Student: The target is a DUF1311 domain-containing protein from unclassified Ciceribacter.

Target sequence: MTIANRCWRRISSATGLAILALTLIAVERAEAEDDHIPFPKLQTETYCRELVAKMLDPAEQKQEYLKCMGEELLRSISARPYWDLLSGKKQRWLVERHYKEPRHQTYGTLQKYLEVEIGHACMARELDCQKK

Starting minibinder: MDEEQEQLAEVLAGASPETLASLIRRMLQEIPRLLARLNSDPGPNDPRIRRFLLRQIEDHLEMLAFIVRVLRA

A model of the two together, with the target as the first chain:
Amino acid sequence: MTIANRCWRRISSATGLAILALTLIAVERAEAEDDHIPFPKLQTETYCRELVAKMLDPAEQKQEYLKCMGEELLRSISARPYWDLLSGKKQRWLVERHYKEPRHQTYGTLQKYLEVEIGHACMARELDCQKK
Amino acid sequence: MDEEQEQLAEVLAGASPETLASLIRRMLQEIPRLLARLNSDPGPNDPRIRRFLLRQIEDHLEMLAFIVRVLRA
């Protein structure tokens, strides 16, 4: 990060306001592509509401909704450490591919996708995962 | 963790005893599973994976302790 900042500052020359603006846009885009993004804050309320929508008893529906929301919190806690093991490119790819629609925003699938991608990184030896 | 604790407190405010027991049971089931992964043979050799499994265990324990504090108050 500091190295990228030094290179960026070296590019600042007298012809540089237009070039600086273009390089700032390109550098920010490149850094976003390579840099990690924050752990996703999924819109789990819609997911949990849809999950319980067909229940007939409103009191049971409310309790199952609260159970779903609590479980989503636990799933996010379990998933968060795996998130940091992925590259920023894989992180952005996962969010863009799977989490555009609110109905799909559950940490249950995120945890599964992360486990798959960690498995791929183990097989590619990007992580030192002990094999039998 | 303060943000996750506040979100959990909101869930707990509306939760019946049965709903609360279900959430606690899920937390208690998860800890042995994580320990089994940590101690598996072959176990995780990458120190980053090992630290993340330990962090997950710590986070579950902290959330359980938070629930107990809320219930005792």

All structures and binding effects here are computed predictions, not measurements.

Give a verdict on the first round, L23E+E30P: tighter, looser, or same predicted binding?

Tutor: Much looser. In the binder's second helix, L23 rests against target G70 and E71, while E30 grazes S78. The variant has no reliable pose. Glutamate may repel E71 and proline may break the helix, but their effects can't be separated.

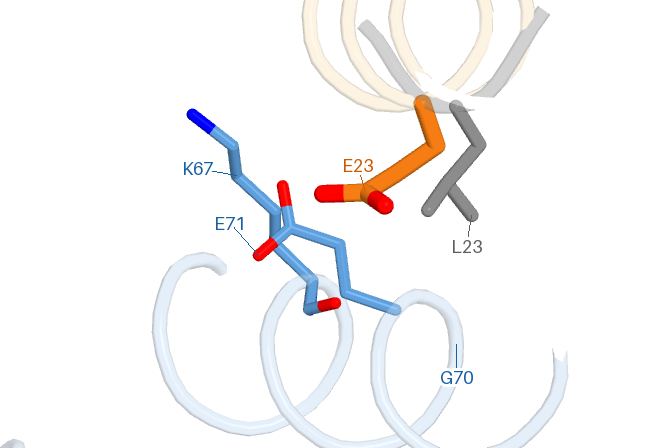
L23E on the parent's pose near target K67, G70 and E71, with the old side chain gray, the new one orange and target residues blue. In every panel, a dashed line is a polar contact in that particular model; the text counts only contacts that most of the models share.

Student: How does P44G change predicted affinity?

Tutor: It probably lowers it, so the parent stays. Neither residue at this loop position holds a steady target contact. Binder P42 gains packing against target C129 and binder D59 loses it against I77, which offers no clear explanation.

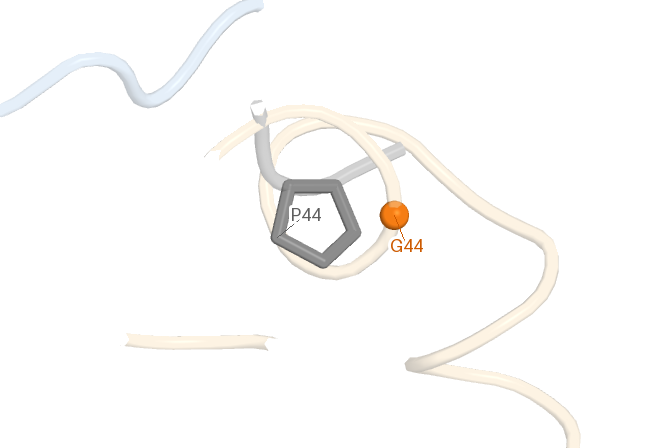
P44G, with no target residue close enough to draw.

Student: Would R37E+N45A outcompete the parent?

Tutor: Plausibly not; they are predicted to be evenly matched. Position 37, in the second helix, trades a hydrogen bond to target Y82 for a salt bridge with K131. The loop alanine loses asparagine's packing on target Q130, while binder G43 gains a backbone hydrogen bond with K132. Gains and losses may cancel, and neither mutation is kept.

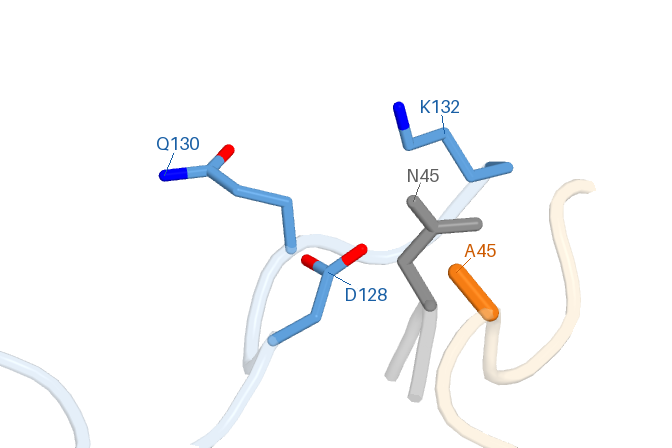
N45A near target D128, Q130 and K132.

Student: Is L8P+I49E expected to enhance or reduce affinity?

Tutor: It is expected to reduce it sharply. L8, in the first helix, leans on target L73, and I49, in the third, brushes L85, L127 and C129. No dependable pose remains. A proline within a helix or a charge beside that nonpolar patch could each do harm.

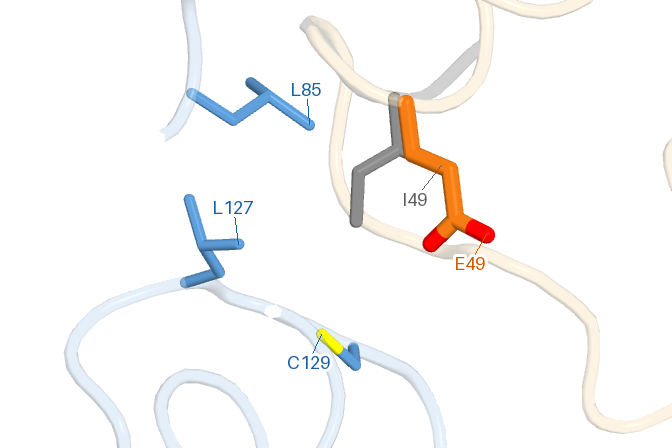
I49E on the parent's pose, near target L85, L127 and C129.

Student: Is Q7Y+R26K predicted to bind tighter, looser, or the same?

Tutor: Far looser. Q7, in the first helix, lies against target L73. R26, in the second, lies against E71 and L74, near the similarly charged R75. Tyrosine adds bulk and lysine keeps the charge, but without a trustworthy pose the cause is unclear.

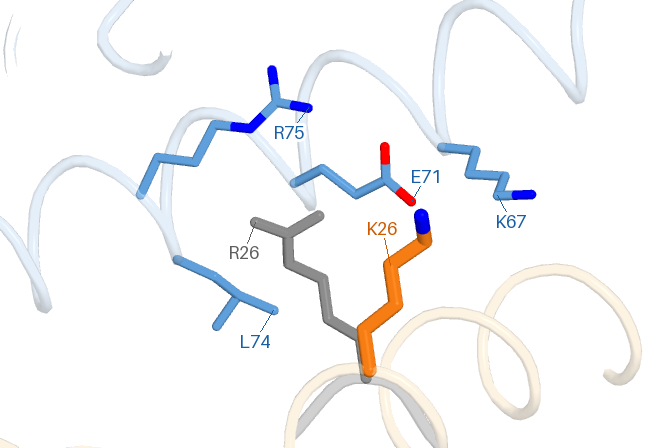
R26K on the parent's pose, near target K67, E71, L74 and R75.

Student: What does D59G do to modelled affinity?

Tutor: It probably leaves it unchanged. D59, in the third helix, packs against target I77, which glycine hardly reaches. A charged side chain on a nonpolar one may have offered little to lose. The parent stays.

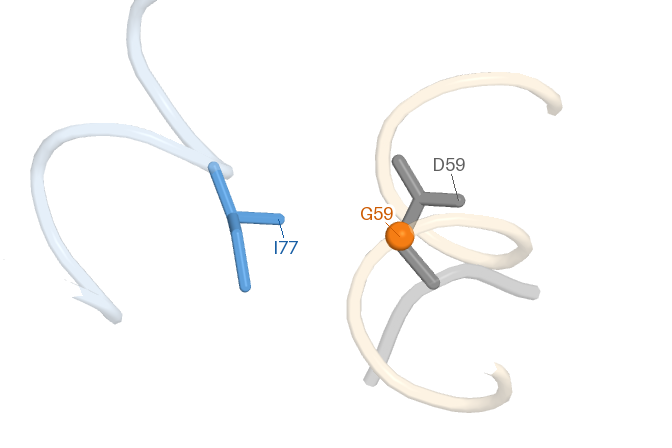
D59G beside target I77.

Student: Would T19Q beat the parent for the target?

Tutor: No, it is predicted to lose badly. T19, early in the second helix, hydrogen-bonds to target Q63 and nestles against K67. Glutamine can hydrogen-bond too, yet no convincing pose emerges, suggesting that this spot needs threonine's short reach.

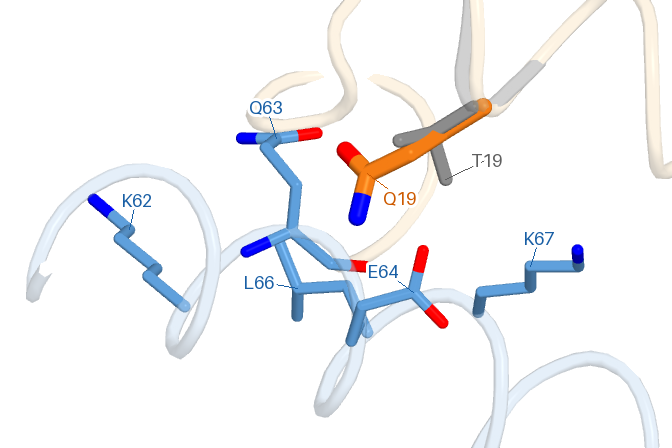
T19Q on the parent's pose, near target Q63, L66 and K67.

Student: Should we expect S16V+R48K to enhance or reduce affinity?

Tutor: Expect a reduction. In the loop after the first helix, valine keeps serine's backbone hydrogen bond and packing with target Q63 but loses the side-chain hydrogen bond. In the third helix, R48 skims target L85, E126 and L127, whereas lysine skims only L85. Either mutation could be responsible.

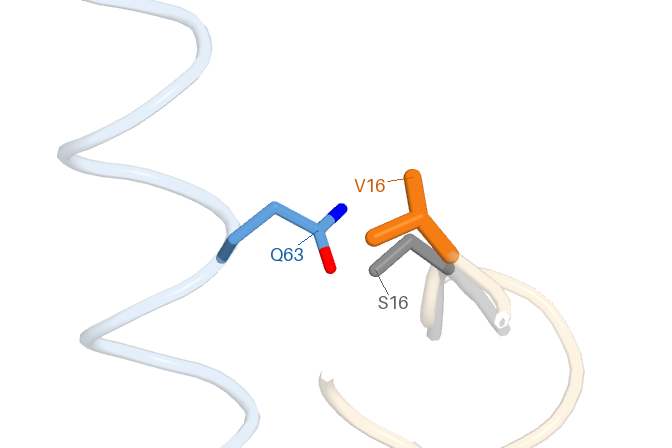
S16V beside target Q63.

Student: What is the predicted verdict on L8F?

Tutor: Tighter. Leucine packs against target L73, while phenylalanine reaches both L73 and L74. The larger ring seems to cover this nonpolar stretch of helix more fully, even though binder E4 loses its packing on L73. This variant becomes the parent.

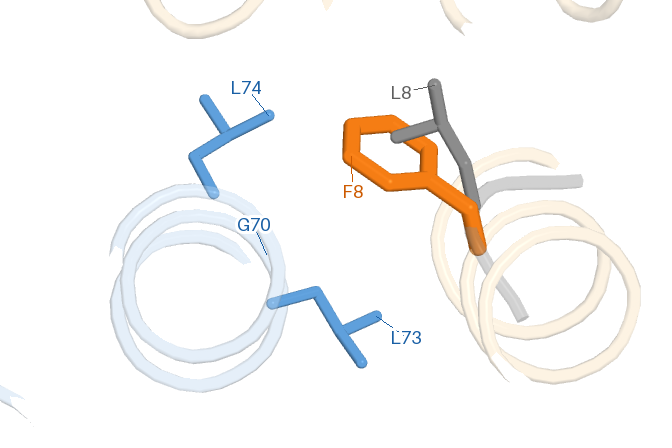
L8F beside target G70, L73 and L74.

Student: How does S16G+G43A affect computed affinity?

Tutor: Probably very little, so neither is kept. Glycine retains only the backbone hydrogen bond to target Q63, and loop position 43 grazes Q130 either way. Binder I49 gains packing against target C129. Serine's side chain looks dispensable, at least in this pairing.

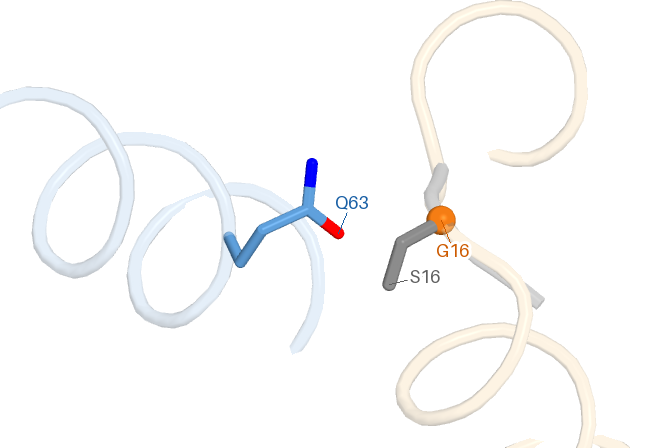
S16G beside target Q63.

Student: Would E4L+D59G outcompete the parent?

Tutor: Yes, it is predicted to, and both mutations carry forward. In the first helix, E4's salt bridge with target R80 gives way to light leucine contacts with L73, S76 and I77. G59 again hardly reaches I77. Binder I49 gains packing on target C129, while binder R48 loses it on L85. Leucine plausibly suits the nonpolar surface, and D59G alone was neutral earlier, but E4L never appears alone, so the credit belongs to the pair.

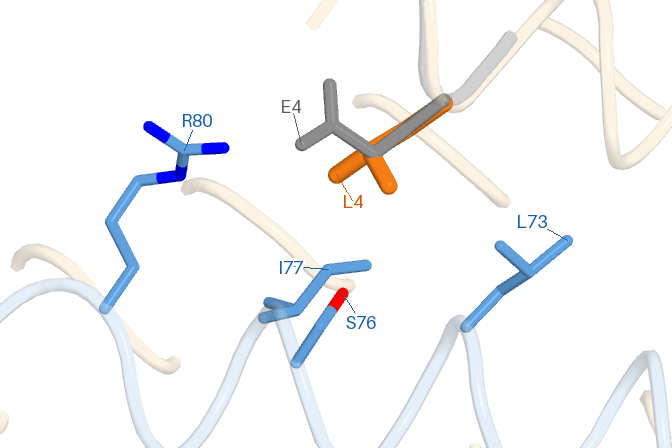
E4L near target L73, S76, I77 and R80.

Student: On this parent, is P44G expected to enhance or reduce affinity?

Tutor: It is expected to reduce it greatly. Proline's faint contact with target C129 disappears, along with binder D46's backbone pairing with D128 and binder I49's packing on C129. The damage appears indirect, perhaps through a shift of this particular loop.

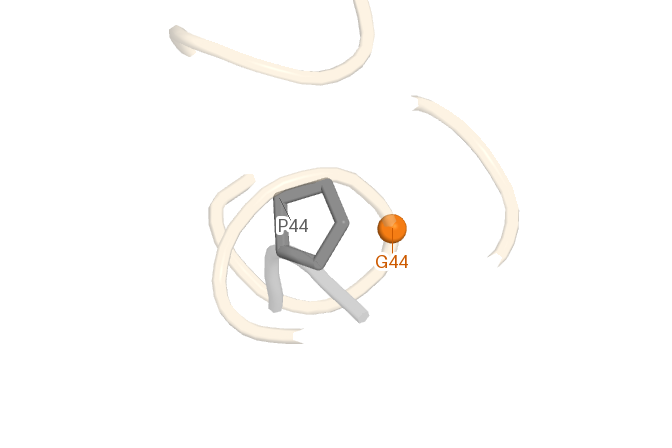
P44G, with no target residue within drawing range.

Student: Tighter, looser, or the same for R48I, by prediction?

Tutor: Much looser. In this parent, R48 hydrogen-bonds to the backbone of target E126 and lies along L127. Isoleucine instead meets I118, C122 and C129, with the binder in a different pose. Arginine's long, polar-tipped side chain may hold the binder in register, which nonpolar contact alone does not.

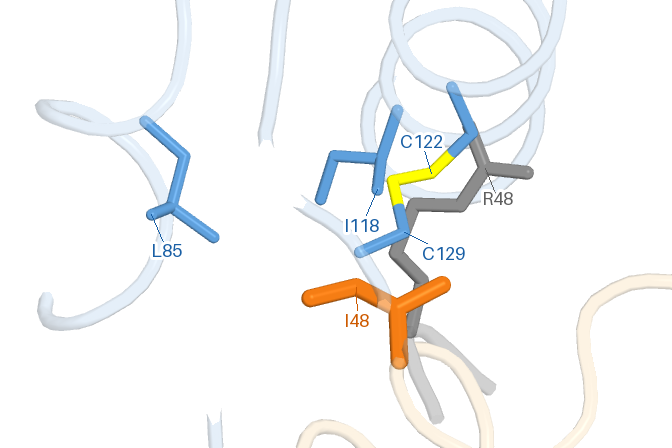
R48I near target L85, I118, C122 and C129.

Student: How does F52V shift predicted affinity?

Tutor: It probably raises it, giving a new parent. In the third helix, phenylalanine packs against target P81 and Y82; valine keeps both and adds L85. Binder N45 gains backbone pairing with target D128, and binder R48 packs on L85 again. The smaller side chain may let this region settle more snugly.

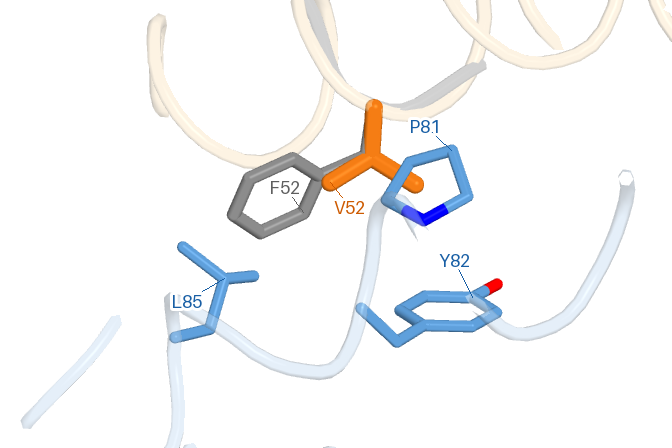
F52V beside target P81, Y82 and L85.

Student: Would Q7T+D46Y win against the parent?

Tutor: No, it is predicted to lose. Threonine preserves position 7's contact with target L73. Loop residue D46 packs against target L127 and D128 and hydrogen-bonds to D128's backbone, whereas tyrosine holds no steady contact. Binder L4 also loses its packing on L73 and I77, and binder R48 its bond to E126. Both regions suffer, so neither mutation can be singled out.

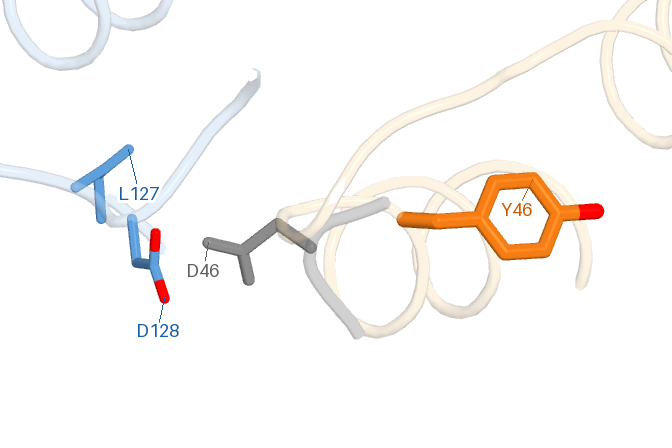
D46Y near target L127 and D128.

Student: Is P44N expected to be enhancing or reducing?

Tutor: Neither is expected, so the parent stays. Asparagine loses proline's light contacts with target D128 and C129, and binder N45 loses its backbone pairing with D128. Binder R26 gains packing and a salt bridge with target E71, which may compensate.

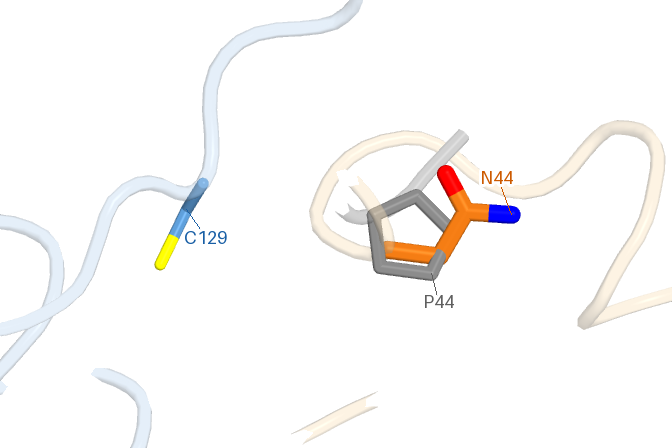
P44N near target C129.

Student: And the predicted verdict on P42G+P44G?

Tutor: About the same, so neither is kept. Loop position 42 loses its slight contact with target K131, G44 brushes D128 and Q130, and binder R26 again forms a salt bridge with E71. Since P44G hurt earlier parents, its cost seems to depend on the surrounding sequence.

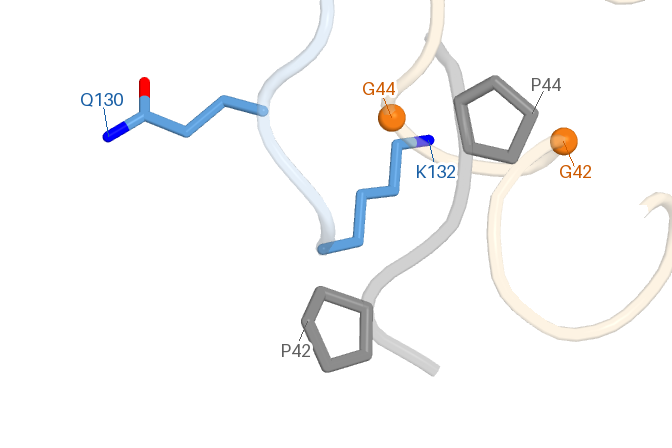
P42G+P44G near target Q130 and K132.

Student: Which design comes out best overall?

Tutor: The one carrying E4L+L8F+F52V+D59G. It is predicted to bind far better than the start, with a confidently modelled interface.

Final sequence: MDELQEQFAEVLAGASPETLASLIRRMLQEIPRLLARLNSDPGPNDPRIRRVLLRQIEGHLEMLAFIVRVLRA

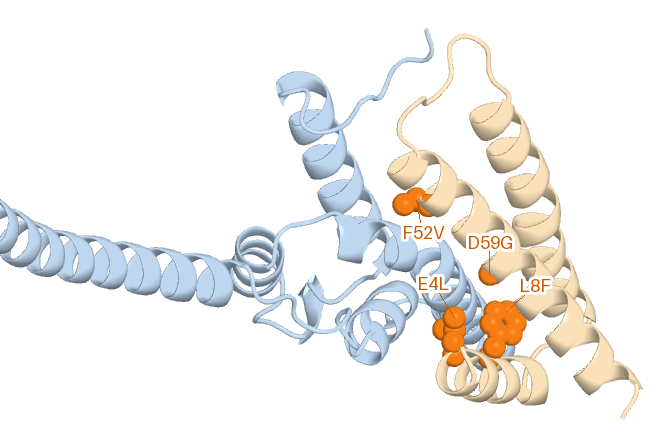
The final complex, with the target pale blue, the binder pale orange and side chains that differ from the start as orange spheres.

Student: What does this target want from a binder?

Tutor: The predictions favor nonpolar coverage of the target helix bearing G70, L73, L74 and I77, supplied by binder L4, F8, V11, L23 and M27. Size depends on the site: a large ring does better at position 8, but compact valine does better at 52, against target P81, Y82 and L85.

They also favor polar anchors at both ends. Short T19 hydrogen-bonds to target Q63. Binder N45 and D46 pair with the backbone of target D128, R48 reaches that of E126, and nonpolar I49 sits against L127 and C129.

Avoid glutamine at 19 and isoleucine at 48, and treat glycine at 44 as risky. Helix prolines, glutamate at 23 or 49, and tyrosine at 7 or 46 also look unfavorable, though each appears only alongside another mutation.